# Nanobody design review: 50S ribosomal protein L6

Target, 50S ribosomal protein L6: MSRIGSMPIIIPQNISVELLENNVTVSSSKGSSSFILNYGIECKIQDGKLFLINNKKLAKSKAMWGTYRSCINNLIQGYSQGFCAELEVKGVGYKVENYNDKSLLVSVGYSHGIIYSVPDDIDVKCVKSTQILINGISKERVSMLASEICSLRKYNVYKGKGIFIKGKVMRRKEINKKK

Starting nanobody, numbered sequentially: EVQLVESGGGLVQPGGSLRLSCAASGRTSSIQFMAWFRQAPGQEREFVAGIRPGSTILLYADSVRGRFTNSRDNSKNTLYLQMNSLRAEDTAVYYCAALRDSDIGRAFEPEFYDYWGQGTLVTVSS

A model of the two together, with the target as the first chain:
């Protein structure tokens, strides 16, 4: 009996999950995504919880069991609470400002300040002149944008200047629970 | 090998608008940045605006903030620069350029760009 993939996933009330044979669709008012379960792994929903069931005893199905659970959980969390990344800007004279509703003004030591336009589906804002918060539905897109903003001036440990990611991309309301 | 061809330059009155185009052809899959630079007589080339192909992220120099808009048509490999509220100090030859290096710091510096167009003249005069 496998244990890891058997952990239920709680479905928030604002999330709809539809099952059609081996096709799982997660949707909300924000959109929908679907994917296909293979390797003999089945899905069922009971009492607002999603269960992944591994009826096969193959090595492939055990490996994919945890992967499928991770993928579904990320979809549910993205369409429910979303994902967040936090960036810090360090250095004398380095700052970041909100320029308009979809742009940042970034001053990080180049001959020009940079007006950084962001995609419509991601929310980016400056909390202080030194802190950037990135929020979105897709963990991958939030992470990609965070890395790209950091690349405007990669953090230089020797000078103590640049932009870096504080920790990792997390669910928006998640307190750090990894020890 | 990449070829860049600019068009859309001309004479315009202060406060007017122009739209520049840069058509890219050849082995464009290696390009990490496309940008507009400009050079007024007696001046060094200066960065105006840039874009990373395949990204929704656009970069602008302070001197054109709020007046110029950079965009790209991926299906045609064409870079556009919409220039509004033009001023006499915007008079220059505008160059389209392409950079293979992924370092954003190098995207601001003309000496790192691998490919250049021939330039298109923009004159802002009453």
């Amino acid at each position: 009996m496998s244990r890891i993939g058997s952990m239920p996933i709680i479905i928030p009330q604002n999330i709809s999950v539809e099952l059609l044979e081996n096709n799982v669709t997660v949707s909300s008012s924000k959109g929908s995504s679907s994917f296909i379960l293979n390797y003999g792994i089945e899905c069922k929903i009971q009492d607002g919880k999603l269960f992944l069931i591994n009826n096969k005893k193959l090595a492939k199905s055990k490996a994919m069991w945890g992967t499928y659970r991770s993928c579904i959980n990320n979809l549910i969390q993205g369409y429910s609470q979303g994902f967040c990344a936090e960036l810090e800007v360090k250095g004398v004279g380095y700052k970041v400002e909100n320029y308009n509703d979809k742009s940042l003004l970034v001053s990080v030591g180049y001959s020009h300040g940079i007006i950084y336009s962001v995609p419509d589906d991601i929310d980016v804002k400056c909390v202080k002149s030194t802190q950037i918060l990135i929020n979105g539905i897709s963990k991958e897109r939030v992470s990609m944008l965070a890395s790209e903003i950091c690349s405007l001036r990669k953090y230089n440990v020797y000078k103590g200047k640049g932009i870096f990611i504080k920790g990792k991309v997390m669910r928006r309301k998640e307190i750090n629970k990894k020890k | 090998e990449v070829q860049l061809v600019e068009s859309g330059g001309g004479l315009v009155q202060p406060g007017g608008s122009l739209r520049l185009s840069c058509a890219a052809s050849g082995r464009t899959s290696s390009i990490q940045f496309m940008a507009w630079f400009r050079q007024a007589p007696g001046q060094e080339r200066e960065f105006v605006a840039g874009i990373r192909p395949g990204s929704t992220i656009l970069l602008y120099a302070d001197s054109v903030r709020g007046r110029f808009t950079n965009s790209r048509d991926n299906s045609k490999n064409t870079l556009y620069l919409q220039m509004n509220s033009l001023r006499a100090e915007d008079t220059a030859v505008y160059y389209c350029a392409a950079l293979r290096d992924s370092d954003i710091g190098r995207a601001f510096e003309p000496e790192f760009y691998d490919y250049w167009g021939q330039g298109t003249l923009v004159t802002v005069s009453s």

Every structure and outcome here was computed, and none was measured.

## 1. Mutant R52K/I57F

When R52K and I57F were introduced into the starting design, predicted binding improved, making this mutant the reference. Binder Phe57, in CDR2, kept isoleucine's contacts with target Tyr116 and Glu148 and also reached Leu152, plausibly burying more nonpolar surface. Binder position 52 made no steady contact before or after, but neither edit was tested alone.

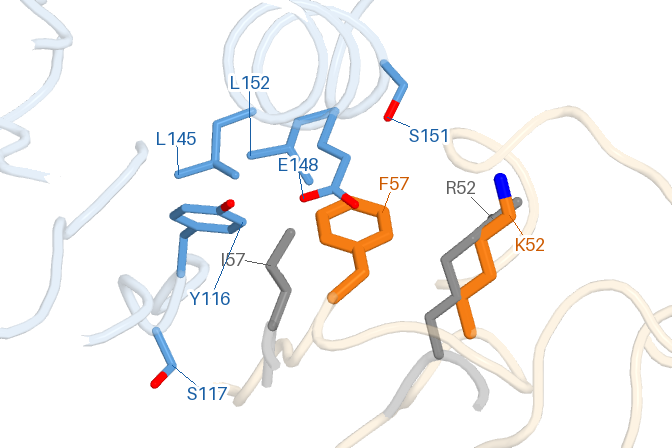
I57F and R52K, with old side chains gray, new ones orange and target residues, including Tyr116, Glu148 and Leu152, blue. Throughout, dashed lines are the polar contacts of just the one model drawn; a bond that most other predictions lack is treated as absent in the text.

## 2. Mutant L58T/F108V

Carrying L58T and F108V, the modelled complex appeared far less stable than the reference. Binder Thr58 kept the backbone hydrogen bond to target Ser117 but lost leucine's packing there. In CDR3, Val108 still touched target Tyr110 and Ile114, although the smaller side chain probably covered them less fully.

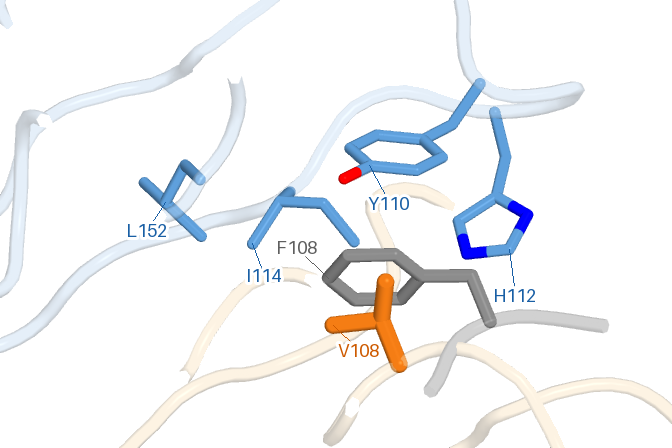
F108V beside target Tyr110, His112 and Ile114.

## 3. Mutant T56N

With T56N installed, the nanobody was predicted to be a superior binder and became the reference. Binder Thr56 had only grazed target Pro119 and Arg141. In a shifted pose, Asn56 hydrogen-bonded to target Tyr116 and Glu148 and paired backbones with Ser117, while binder Leu58 moved its backbone pairing to target Ile115. An amide, able to both donate and accept hydrogen bonds, seemed well suited to these polar partners.

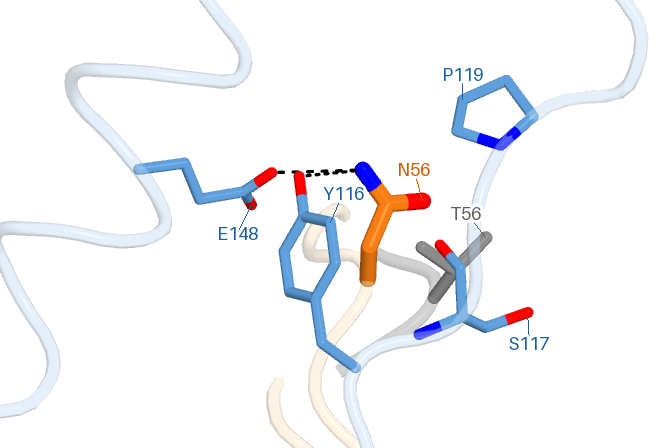
T56N near target Tyr116, Ser117 and Glu148, with the old binder overlaid on the new pose.

## 4. Mutant F57Y/L58P

As a result of F57Y and L58P, predicted affinity decreased sharply. Proline lacks a backbone NH, which may explain why binder residue 58 stopped pairing with target Ile115. The pose shifted, binder Tyr57 moved onto target Ser117, Val118 and Pro119, and binder Asn56 lost its bonds to target Tyr116 and Ser117.

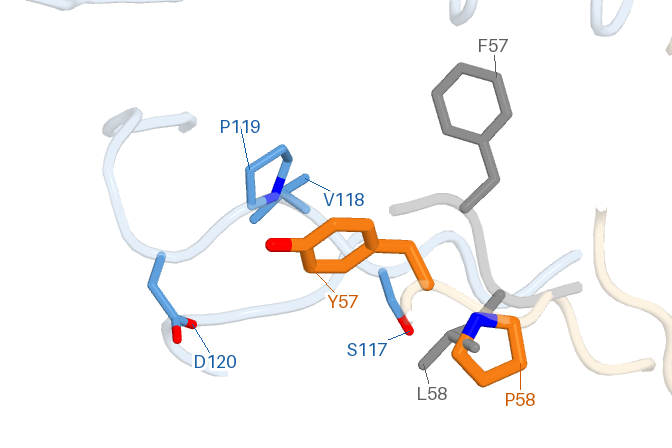
F57Y and L58P near target Ser117 to Asp120, with the old binder overlaid on the new pose.

## 5. Mutant L59E

The L59E mutant's computed affinity fell steeply. Binder Leu59 had rested against target Ile114, and a carboxylate would presumably be costly to bury there. No reliable pose emerged to check that explanation.

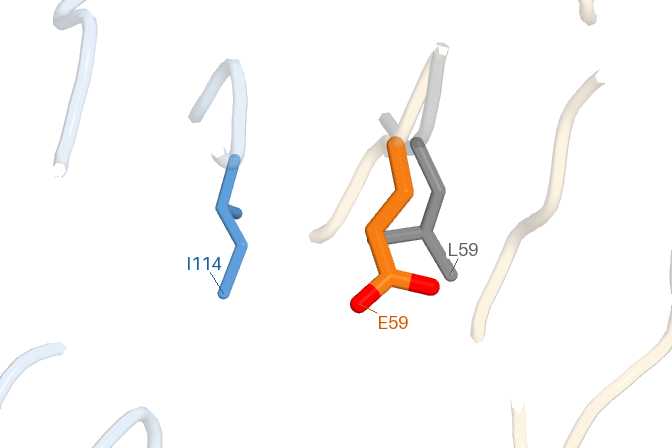
L59E beside target Ile114.

## 6. Mutant N56L/I104T

For the N56L/I104T mutant, binding was predicted to deteriorate greatly. Binder Leu56 lay against target Pro119 and made none of asparagine's hydrogen bonds. In CDR3, Thr104 exchanged packing against target Tyr110 and Ile114 for a hydrogen bond to Ser151. Either change in polarity could have been responsible.

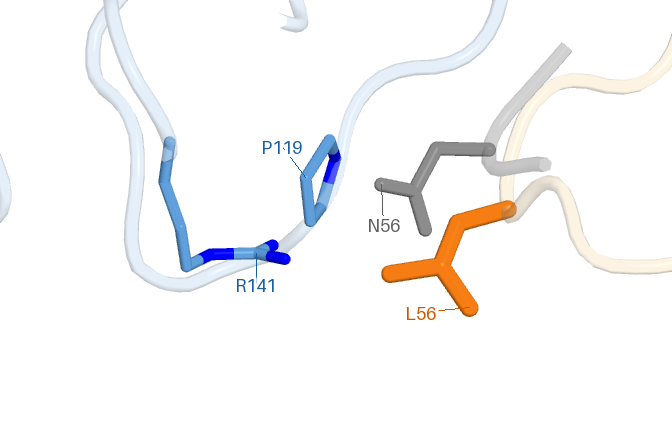
N56L near target Pro119 and Arg141, with the old binder overlaid on the new pose.

## 7. Mutant S55Y/E109S

When S55Y and E109S entered the reference, predicted binding was severely weakened. Binder Tyr55 hydrogen-bonded to target Glu148, which serine had only brushed, while binder Ser109 lost glutamate's bond to target Ser111. The pose shifted and binder Asn56 lost its bonds to target Tyr116 and Ser117, perhaps displaced by its bulky new neighbour.

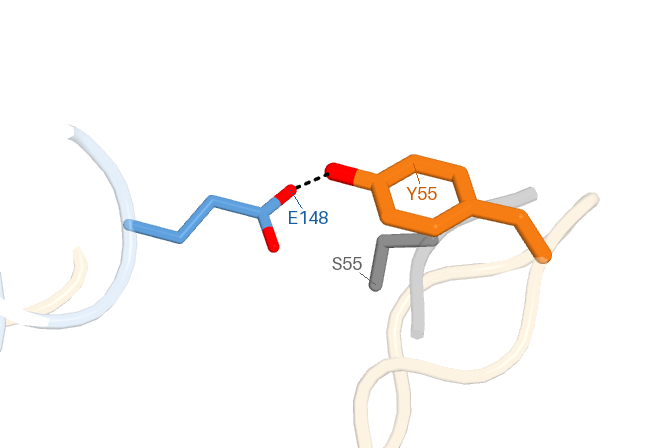
S55Y near target Glu148, with the old binder overlaid on the new pose.

## 8. Mutant F108Y

Carrying F108Y, the modelled complex appeared about as stable as the reference, and the edit was not kept. Binder Tyr108 still lay against target Tyr110 and His112, gaining a hydrogen bond to the His112 backbone but losing contact with Ile114. The polar gain may have roughly offset the lost packing.

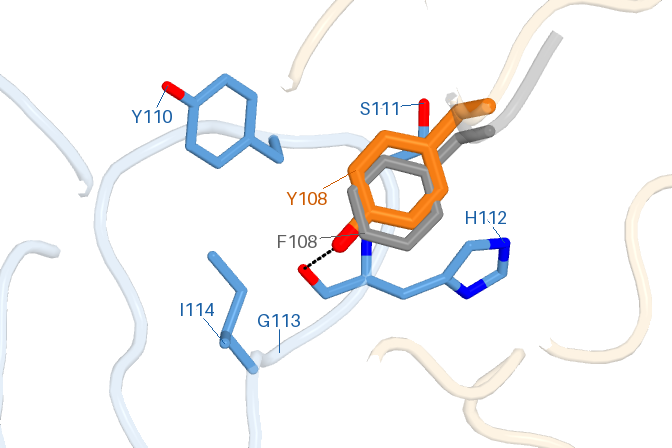
F108Y beside target Tyr110 to Ile114.

## 9. Mutant N56K/F57R

With N56K and F57R installed, the nanobody was predicted to be an inferior binder. In a shifted pose, binder Arg57 formed a salt bridge with target Glu148 and a hydrogen bond to Tyr116, but no longer reached Leu152. Binder Lys56 found no steady partner. Pairing charges apparently could not make up for asparagine's bonds and the lost nonpolar contact.

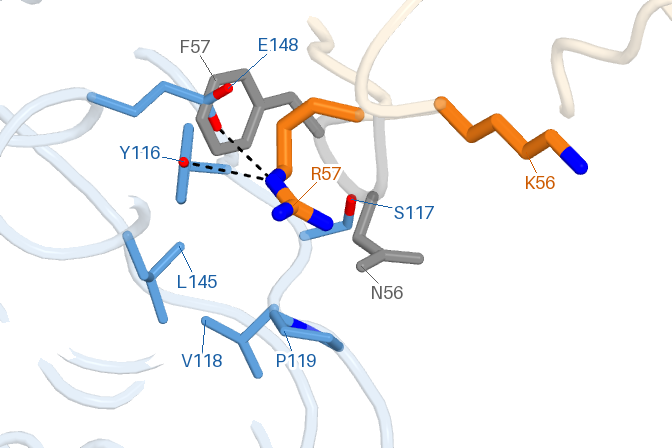
F57R and N56K near target Tyr116, Pro119 and Glu148, with the old binder overlaid on the new pose.

## 10. Mutant N56V/F57L

As a result of N56V and F57L, computed affinity decreased greatly. Binder Val56 contacted only target Pro119, and binder Leu57 held target Tyr116 and Glu148 but not Leu152. As the pose shifted, backbone pairing with target Ile115 passed from binder Leu58 to Tyr60. Losing the hydrogen bonds at binder position 56 was again a plausible contributor.

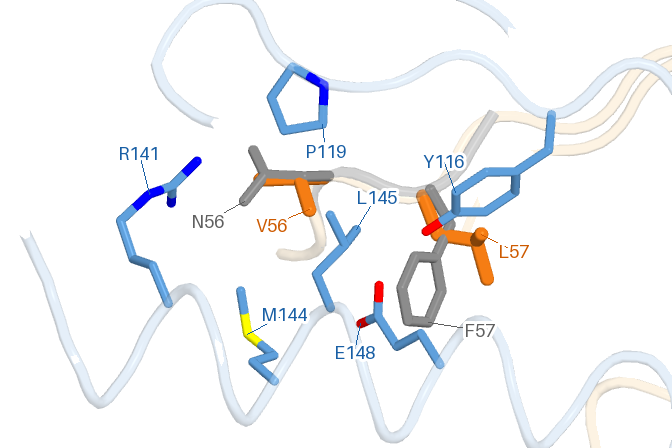
N56V and F57L near target Tyr116, Pro119 and Glu148, with the old binder overlaid on the new pose.

## 11. Mutant F57G/E109Y

The F57G/E109Y mutant's predicted affinity dropped sharply. Binder Gly57 had no side chain to fill the space among target Tyr116, Glu148 and Leu152. The pose shifted, and binder Asn56 lost its bonds to target Tyr116 and Ser117. Binder Tyr109 traded a hydrogen bond to target Ser111 for contact with Tyr110, apparently too little compensation.

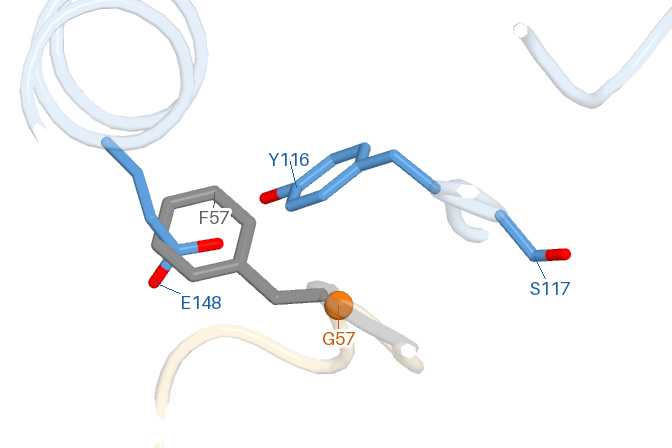
F57G near target Tyr116, Ser117 and Glu148, with the old binder overlaid on the new pose.

## 12. Mutant F57I/I104V

For the F57I/I104V mutant, binding was predicted to improve, and it became the reference. Binder Ile57, the starting residue, now reached the same target residues as phenylalanine, so a ring seemed unnecessary. Binder Val104 retained target Tyr110 and Ile114 and added Leu152, while binder Glu109 lost its bond to target Ser111. The smaller branched side chains may have fitted better together, but their effects were not separated.

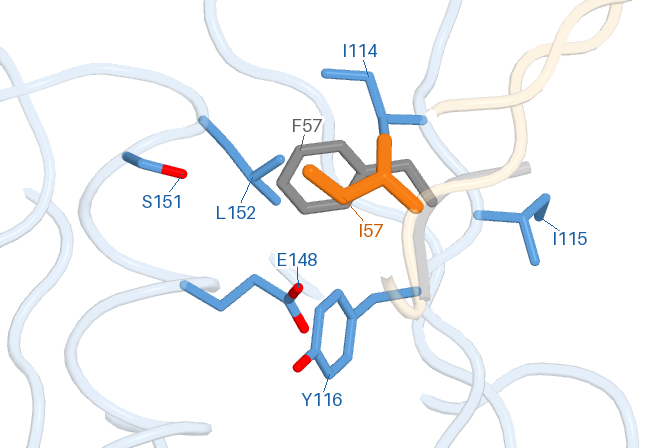
F57I beside target Tyr116, Glu148 and Leu152.

## 13. Mutant N56M/E109T

When N56M and E109T were introduced, predicted binding was weakened. Binder Met56 preserved asparagine's packing and its backbone pairing with target Ser117, but not its hydrogen bonds to target Tyr116 and Glu148. Binder Glu109 had only grazed target Ser111 and Thr109 made no steady contact, so those missing bonds were the likelier cause.

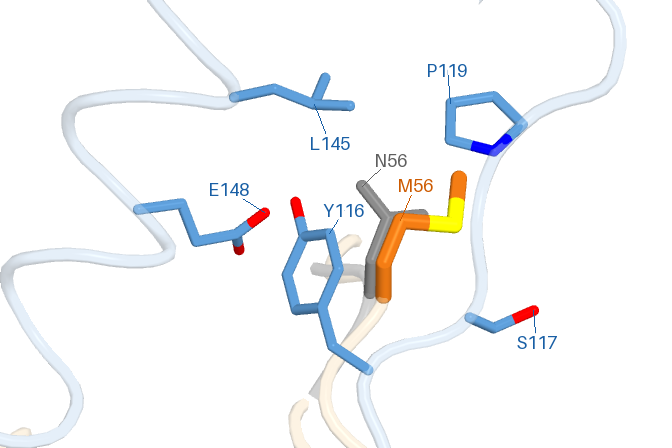
N56M beside target Tyr116, Ser117, Pro119 and Glu148.

## 14. Mutant N56H/I57Y

Carrying N56H and I57Y, the modelled complex appeared less stable than the reference. Binder His56 still hydrogen-bonded to target Glu148 and Ser117, but not to Tyr116. Binder Tyr57 added contact with target Ile114 as binder Val104 lost it. With so much preserved, the contacts did not clearly explain the decline.

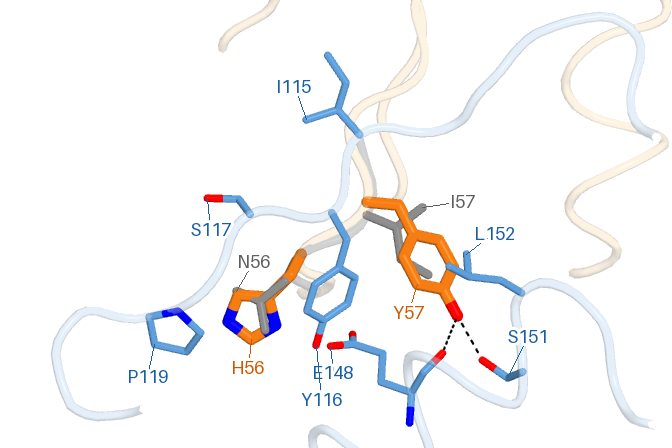
N56H and I57Y beside target Tyr116, Ser117, Glu148 and Leu152.

## 15. Mutant I57P/V104E

With I57P and V104E installed, the nanobody was predicted to be a far inferior binder and could not be placed reliably. Both replaced residues had touched target Leu152. Proline may have distorted CDR2, and glutamate may have brought charge onto a nonpolar patch.

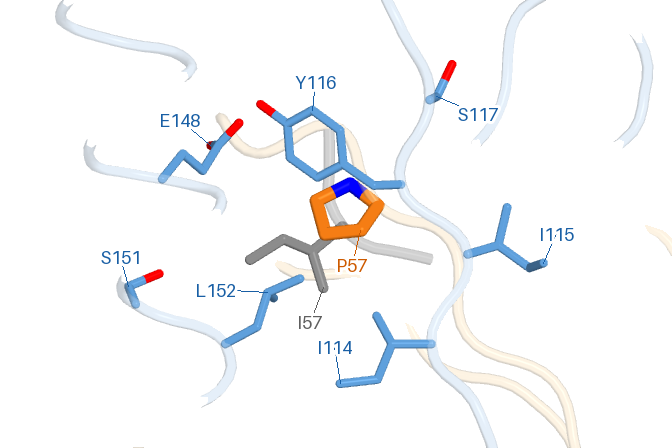
I57P near target Tyr116, Glu148 and Leu152, with the mutant overlaid on the earlier design's pose.

## 16. Mutant F108P

As a result of F108P, predicted affinity decreased. Binder Pro108 kept contact with target His112 but lost Tyr110 and Ile114, and binder Leu59, Ala61 and Asp62 also lost contacts. Proline was probably too small to span this patch and may have altered the shape of CDR3.

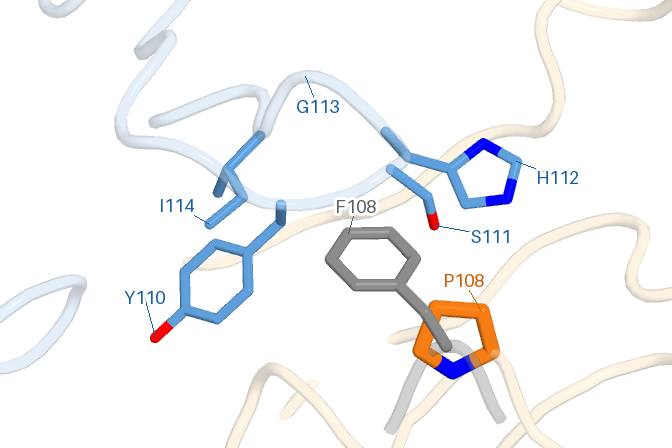
F108P beside target Tyr110 to Ile114.

## 17. Mutant I57T/G105V

The I57T/G105V mutant's computed affinity decreased greatly. Binder Thr57 retained target Leu152 but lost Tyr116 and Glu148. Binder Val105 leaned on target Tyr110, which glycine had scarcely reached, yet binder Val104 and Phe108 both lost target Ile114. Poorer filling by threonine, crowding in CDR3 or both could have been responsible.

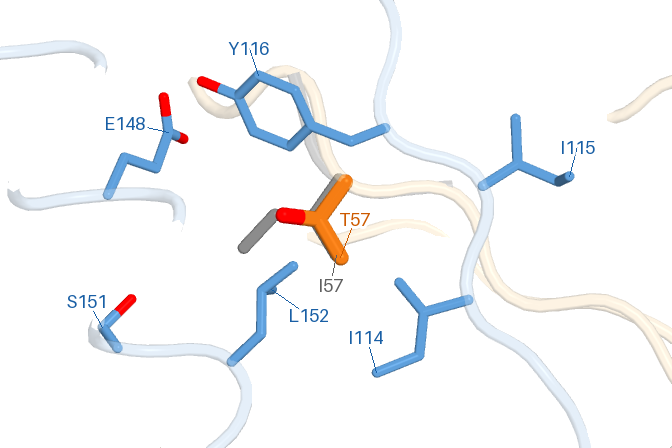
I57T beside target Tyr116, Glu148 and Leu152.

## Final design and what the predictions favored

The best design came from mutant 12. It differed from the start by R52K, T56N and I104V and was predicted to bind far better, with a confidently modelled interface.

Final sequence: EVQLVESGGGLVQPGGSLRLSCAASGRTSSIQFMAWFRQAPGQEREFVAGIKPGSNILLYADSVRGRFTNSRDNSKNTLYLQMNSLRAEDTAVYYCAALRDSDVGRAFEPEFYDYWGQGTLVTVSS

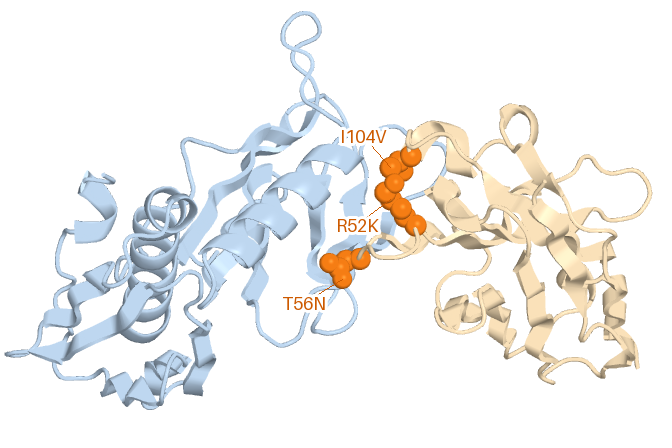
The final complex, with the target pale blue, the binder pale orange and side chains that differ from the start as orange spheres.

The predictions favored a CDR2 that paired backbones with the target strand, through binder Asn56 to target Ser117 and binder Leu58 to target Ile115. Binder position 56 did best with asparagine, hydrogen-bonded to both target Tyr116 and Glu148. T56N was the only gain isolated to a single edit, and every mutant replacing that asparagine fared worse, though each carried a second edit.

Around this polar anchor, the predictions favored nonpolar binder side chains: isoleucine or phenylalanine at 57 between target Tyr116 and the helix bearing Glu148 and Leu152, leucines at 58 and 59, and valine or isoleucine at 104. Binder position 108 did best with an aromatic ring, phenylalanine or tyrosine, against target Tyr110 and His112. Binder framework residues Tyr60, Ala61, Asp62 and Arg65 also made contact but were never varied.

The clearest things to avoid in the binder were glutamate at 59 and proline at 108. Paired edits also argued against proline at 57 or 58, small or charged residues at 57, polar residues at 104, and added bulk at 55 or 105. A new hydrogen bond or salt bridge did not improve predicted binding when it came at the expense of the Asn56 anchor or the nonpolar packing around it.